# Tuning a minibinder against a ribonuclease P protein

The binder covers a surface where aromatic and aliphatic side chains lie among exposed backbone, bordered by arginines and lysines. That surface belongs to the ribonuclease P protein component of an unclassified Ignavibacteria organism.

Target sequence: MAELGKKRQKRTSREVRGPERVRHTLGRADILRGRNNFQLVFKQGRKFEGTYLRCLFLADERLKFRWGARKAVGFTAPGALKRAVDRNRLKRLAREAYRLNKEIILPSMQSSPRPLALIFVYSNKVAHSPRFPTFSEIEQDMKRILQSVAQARLEGDK

Starting binder, 64 residues: QSPFAKRFRRVLRKFSRLFANGDDDFDADDDGDDPDARLFDAFLNAFFDARDSGEPVLSLLDEE

The predicted pose of the binder on its target:
Amino acid sequence: MAELGKKRQKRTSREVRGPERVRHTLGRADILRGRNNFQLVFKQGRKFEGTYLRCLFLADERLKFRWGARKAVGFTAPGALKRAVDRNRLKRLAREAYRLNKEIILPSMQSSPRPLALIFVYSNKVAHSPRFPTFSEIEQDMKRILQSVAQARLEGDK
Amino acid sequence: QSPFAKRFRRVLRKFSRLFANGDDDFDADDDGDDPDARLFDAFLNAFFDARDSGEPVLSLLDEE
């Protein structure tokens, strides 16, 4: 039975095995879920901002992830966008930017045992802009945010 | 009552219902057409709007 309509199965039904899964994959285990996890991130997360993307970041031992994962990520779209295709496009751009750049935080993850949660949220200006940001603009924001996360983990409090 | 706090409370109440019977099924990367994904997007937007406007979002979270 094809589960293409279920978001949690999107990548597994498309042969996510192989080199891309090893380096740049983003599977079900990488997606943030769970009421307690969300509440922790909302209450205690730090905010980092780029031009188009915002991020809530939390590294905390109370975060509990499935399947041995040590990090989890979430993506949103601007609520003011009316069309599903536009919301899906923006989510895909942020997801791809993360998937291709998540190595930036790997050294800080190896030096710290605390589970990591990230939620990426588009700035409200994206919904009111005459044009969507390009992938390059989103990727530059993603790189800056991930560098800030890595720095904060190395500094402890920041 | 601030319109940011009013909107945030309304969306927070709806969003909290997603977890009432089992919070393990919802994830933060669902399709933009999925009603639960739409609610998550609305909640995060309302959260940031309230926080950016200076509302005590942590206290509002505790109310629900």

All structures and outcomes here come from computation, and none from an assay. Each mutant adds two substitutions to the running best, initially the starting binder, so their separate effects can only be inferred.

## The acidic loop and its flanking helices

D31E with N45S is predicted to leave affinity about where it starts. In the binder's loop, residue 31 trades a hydrogen bond to target Asn88 for a salt bridge to Arg95. In helix 2, Ser45 hydrogen-bonds to target Asn124, which Asn45 only grazes. These polar changes bring no clear gain and are dropped.

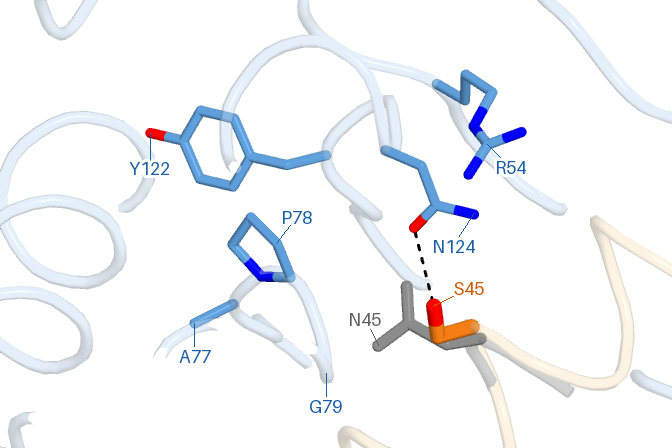
N45S near target Ala77, Pro78, Gly79 and Asn124, with the old side chain gray, the new one orange and target residues blue. Dashes in these pictures mark polar contacts in a single prediction; some don't hold up in repeat predictions, and the text doesn't count them.

Our calculations indicate that F19E with D31H strongly disfavors complex formation. The original Phe19, in binder helix 1, rests against target Arg35 and Phe38, while Asp31 bonds to Asn88. The mutant cannot be placed reliably, but putting a charge beside an aromatic ring is a plausible cost.

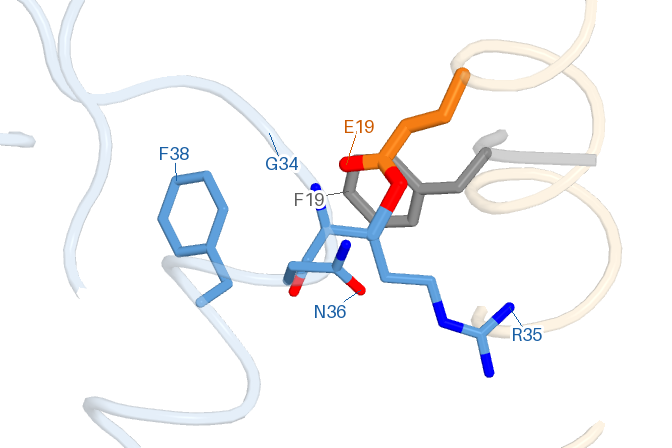
F19E beside target Gly34, Arg35, Asn36 and Phe38.

On this prediction, F26E with D41P would make binding weaker. Binder loop residue 26 loses its packing against target Phe38 and merely brushes Arg92. Asp41 in helix 2 bonds to the target's Ala77 backbone and pairs with Lys91, whereas proline just touches Gly79 and may also strain the helix. The binder shifts position.

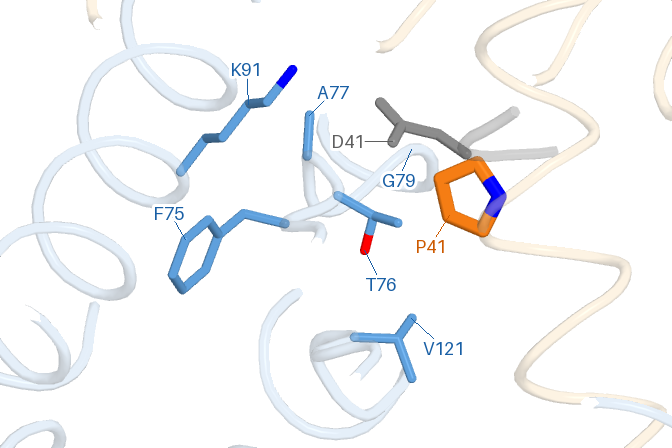
D41P with target Thr76, Ala77, Gly79 and Lys91.

## The helices and the C-terminus

By the model's reckoning, the V57I/E64L mutant is a much stronger binder than the running best. Residue 57 in binder helix 3 has no lasting target contact in either form. Neither does the terminal Glu64, but Leu64 nestles against target Phe38, Gln39 and Phe42, and its backbone bonds to Arg35. Covering those rings with a nonpolar side chain probably explains the gain. Both substitutions carry forward.

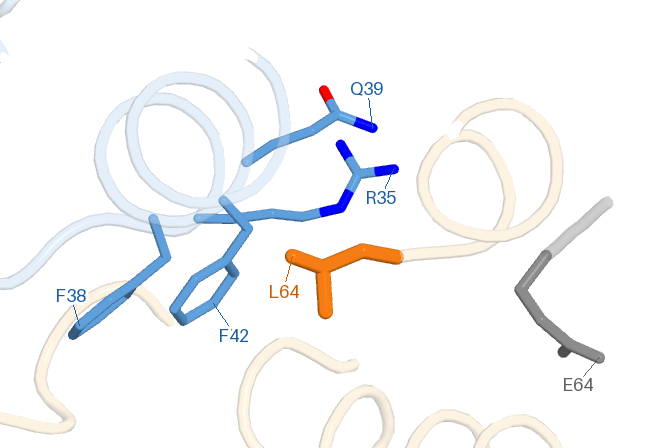
E64L with target Arg35, Phe38, Gln39 and Phe42, the earlier binder superposed on the mutant's pose.

F15Y with P35Q, compared with the running best, is predicted to reduce affinity sharply. Binder Phe15 in helix 1 now only skims target Phe42, and Pro35 in helix 2 makes no consistent target contact. No dependable pose emerges, and such sparse contacts do not explain the loss.

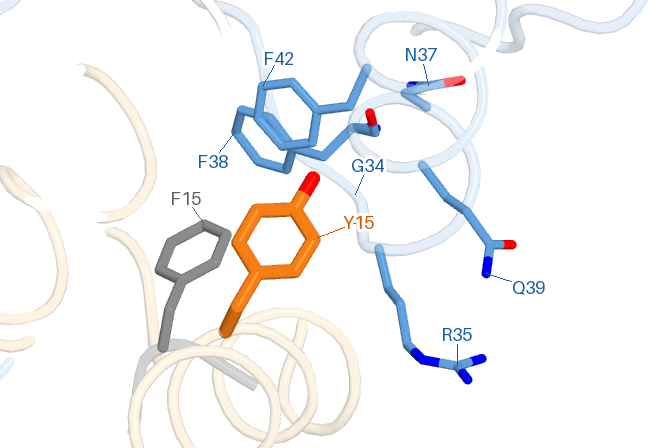
F15Y near target Phe38, Gln39 and Phe42, the mutant superposed on the earlier design's pose.

F48D with D62Y heavily disfavors the complex in our calculations. Phe48 in binder helix 2 lies against target Lys47, Arg54 and Val121, and Asp62 in helix 3 pairs with Lys43. The mutant's placement is uncertain, but aspartate presumably cannot replace the ring's broad packing, and tyrosine cannot form the salt bridge.

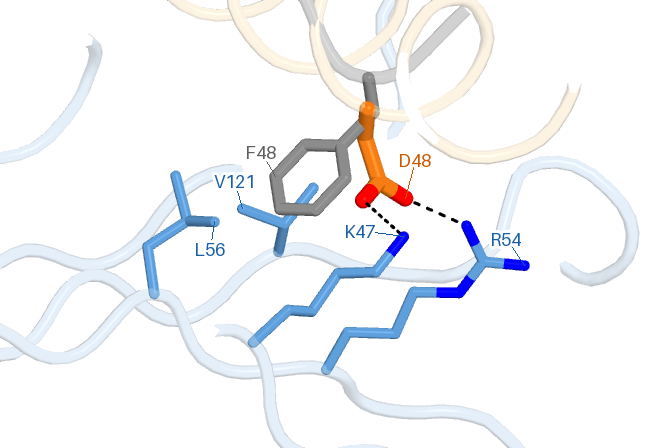
F48D with target Lys47, Arg54, Leu56 and Val121.

D25L with R51M would weaken binding, according to the prediction. Binder loop residue 25 gives up its salt bridge to target Arg66 for no stable contact. In helix 2, Met51 only grazes target Lys47, where Arg51 bonds to the Gly45 backbone. Binder Asp24 also loses its hold on target Gly34, Arg35 and Arg66, so these polar links may help seat the loop.

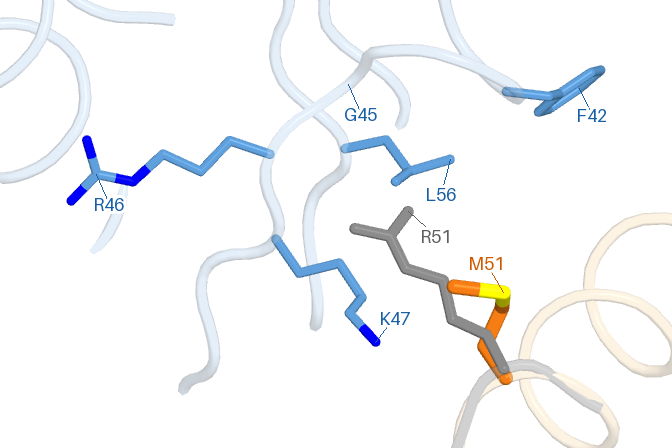
R51M near target Gly45, Arg46 and Lys47.

## The loop and the aromatic patch

The model rates the D27Q/D34E mutant about as good a binder as the running best. In the binder's loop, Gln27 keeps the packing against target Ile31 and Arg33, with a hydrogen bond to Arg33 replacing the salt bridge. Binder residue 34 stays free of regular contacts. The charge at 27 seems dispensable, though neither substitution is kept.

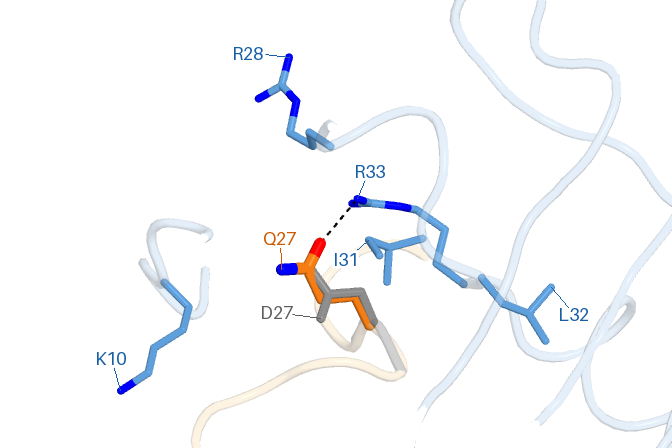
D27Q beside target Ile31, Leu32 and Arg33.

F40K with D52T is predicted to cut affinity severely. In binder helix 2, Phe40 fits among target Phe38, Thr76 and Ile119, and Asp52 pairs with Lys47 and Arg54. Neither replacement holds a contact, and the pose moves. Lysine likely suits this largely nonpolar site poorly, while threonine offers the basic pair no countercharge.

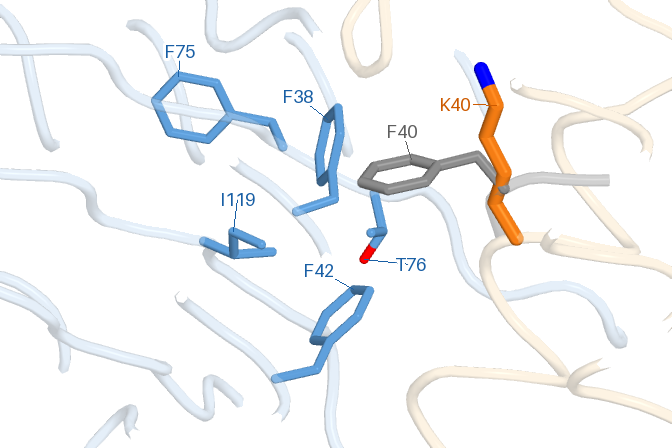
F40K with target Phe38, Phe42, Thr76 and Ile119.

Our calculations have D34E with F43H strongly disfavoring the complex. Phe43 in binder helix 2 leans on target Phe42, and the mutant yields no trustworthy pose. Since the contact-free D34E also appears in the roughly neutral D27Q/D34E mutant, suspicion falls on the smaller, more polar histidine.

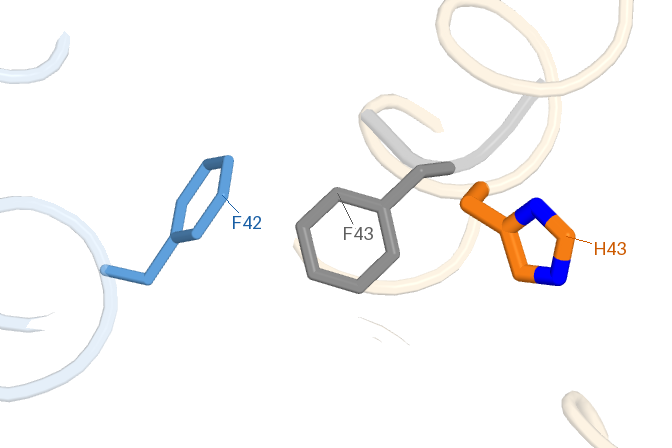
F43H next to target Phe42.

On this prediction, D29E with L64F would make binding far weaker. Binder loop residue 29 loses its packing on target Ile31 and its salt bridge to Arg95. Phe64 stays with target Arg35 but leaves Phe38, Gln39 and Phe42, and the binder shifts. The terminal site may need leucine's shape as well as its hydrophobicity.

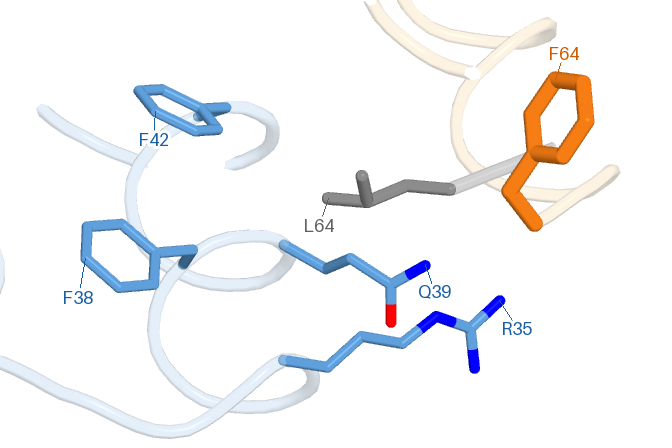
L64F with target Arg35, Phe38, Gln39 and Phe42.

## Helix 1 and the Arg35 edge

By the model's reckoning, F19L/P35E binds more weakly than the running best. Binder Leu19 touches target Arg35 and Phe38 just as phenylalanine does, and binder residue 35 still has no steady partner. Those contacts leave the decline unexplained, although binder Asp24 again lets go of target Gly34, Arg35 and Arg66.

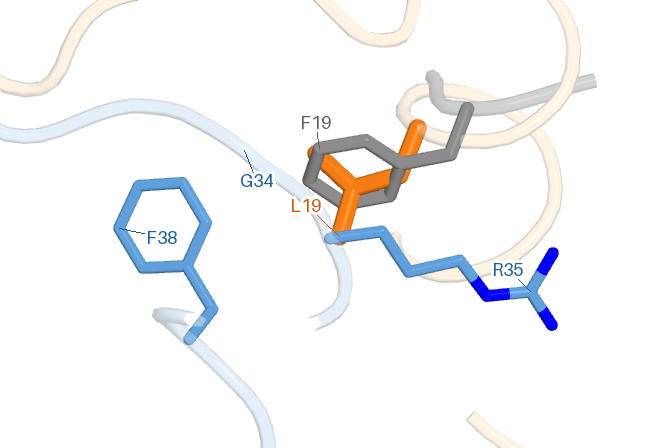
F19L with target Gly34, Arg35 and Phe38.

F19M with D52Y is predicted to lower affinity greatly. Binder Met19 keeps target Arg35 but loses Phe38. Binder Tyr52 rests on target Lys47, giving up aspartate's salt bridges to it and to Arg54. Either change could account for the drop.

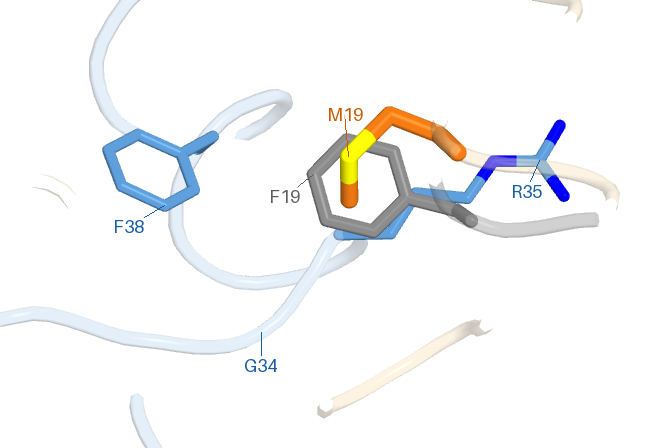
F19M with target Gly34, Arg35 and Phe38.

## Helix 2 and the target's Thr76 loop

Our calculations indicate that A37E with L44K strongly disfavors binding. Binder Glu37 gains a salt bridge to target Lys91, which alanine hardly touches. Binder Lys44 bonds to target Thr76 and the Ala77 backbone and keeps Val121, but loses leucine's packing on Phe42 and Ile119. Partly burying a positive charge against this basic protein may outweigh the new bonds.

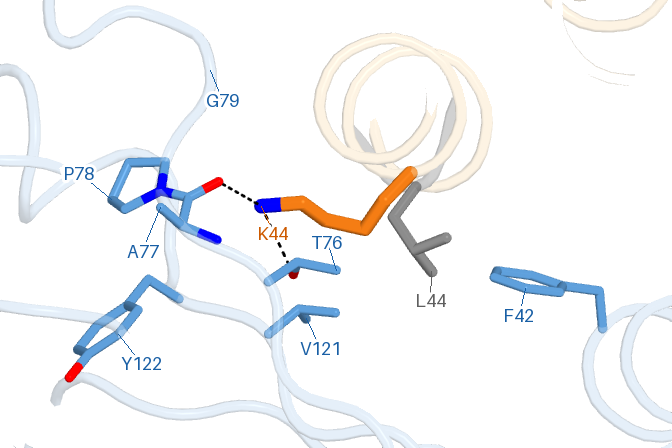
L44K with target Phe42, Thr76, Ala77 and Val121.

N45D with F47Y would make binding stronger, on this prediction. Binder Asp45 bonds to the target's Gly79 backbone, which asparagine only brushes. Binder Tyr47 retains the ring's packing on target Phe42 and Leu56 and adds a bond to the Phe42 backbone. Both plausibly help by satisfying exposed backbone groups, even though binder Leu64 loses touch with Phe42. This mutant becomes the running best.

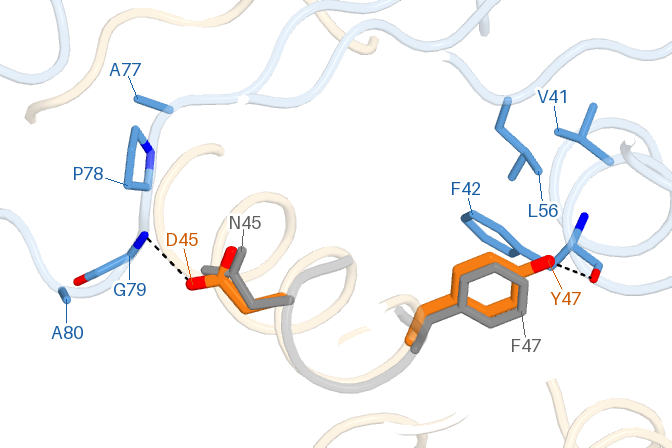
F47Y and N45D with target Phe42, Leu56, Gly79 and Ala80.

The model ranks the D27S/L44Q mutant a stronger binder than the running best. Binder Ser27 still touches target Arg33 but loses the salt bridge and Ile31. Binder Gln44 gives up target Ile119, keeps Phe42, Thr76 and Val121, and bonds to the Ala77 backbone. Lysine makes that bond too, so glutamine's advantage may lie in being neutral and retaining Phe42. Binder Asp45 also gains a bond to the target's Ala80 backbone. Both substitutions are kept.

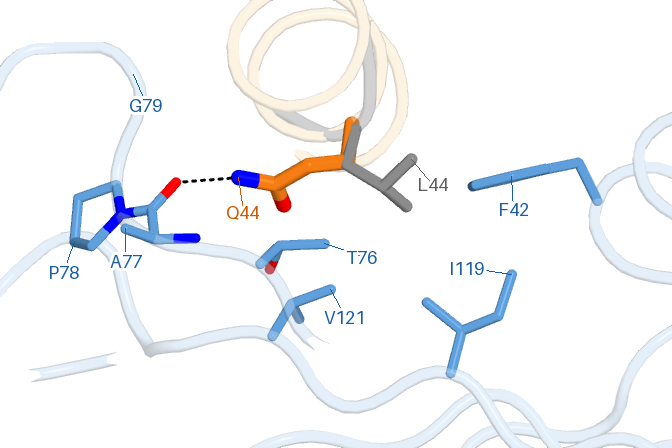
L44Q with target Phe42, Thr76, Ala77, Ile119 and Val121.

## What this target wants

The overall best carries D27S, L44Q, N45D, F47Y, V57I and E64L, and is predicted to bind far more strongly than the starting design.

Final binder: QSPFAKRFRRVLRKFSRLFANGDDDFSADDDGDDPDARLFDAFQDAYFDARDSGEPILSLLDEL

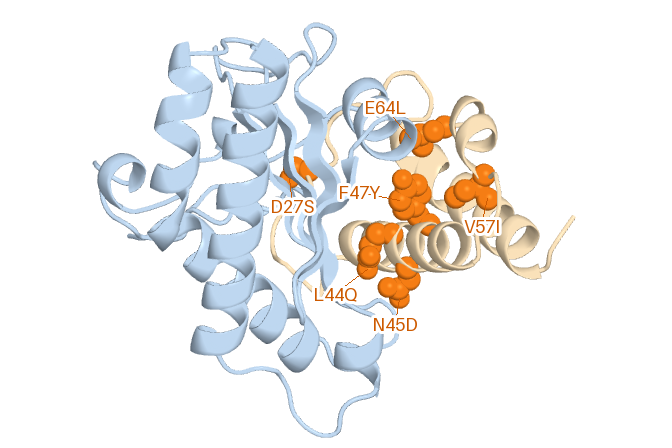
The final complex, with the target pale blue, the binder pale orange and side chains that differ from the start as orange spheres.

The predictions favor nonpolar cover over the target's Phe38, Phe42 and neighboring strands: binder phenylalanines at 19, 26, 40, 43 and 48, with leucine at 64. Alongside these, they favor side chains that bond to target backbone, namely binder Asp41, Gln44, Asp45 and Tyr47. At the basic rim, they support keeping binder Asp52 facing target Arg54 and Asp62 facing Lys43, and preserving the loop contacts of binder Asp24 and Asp29. Binder position 27 tolerates neutral polar residues.

The predictions discourage charges at binder positions 19, 26, 40, 44 and 48, proline at 41 and phenylalanine at 64, and an added salt bridge does not guarantee a gain. Each of these preferences is inferred from paired substitutions.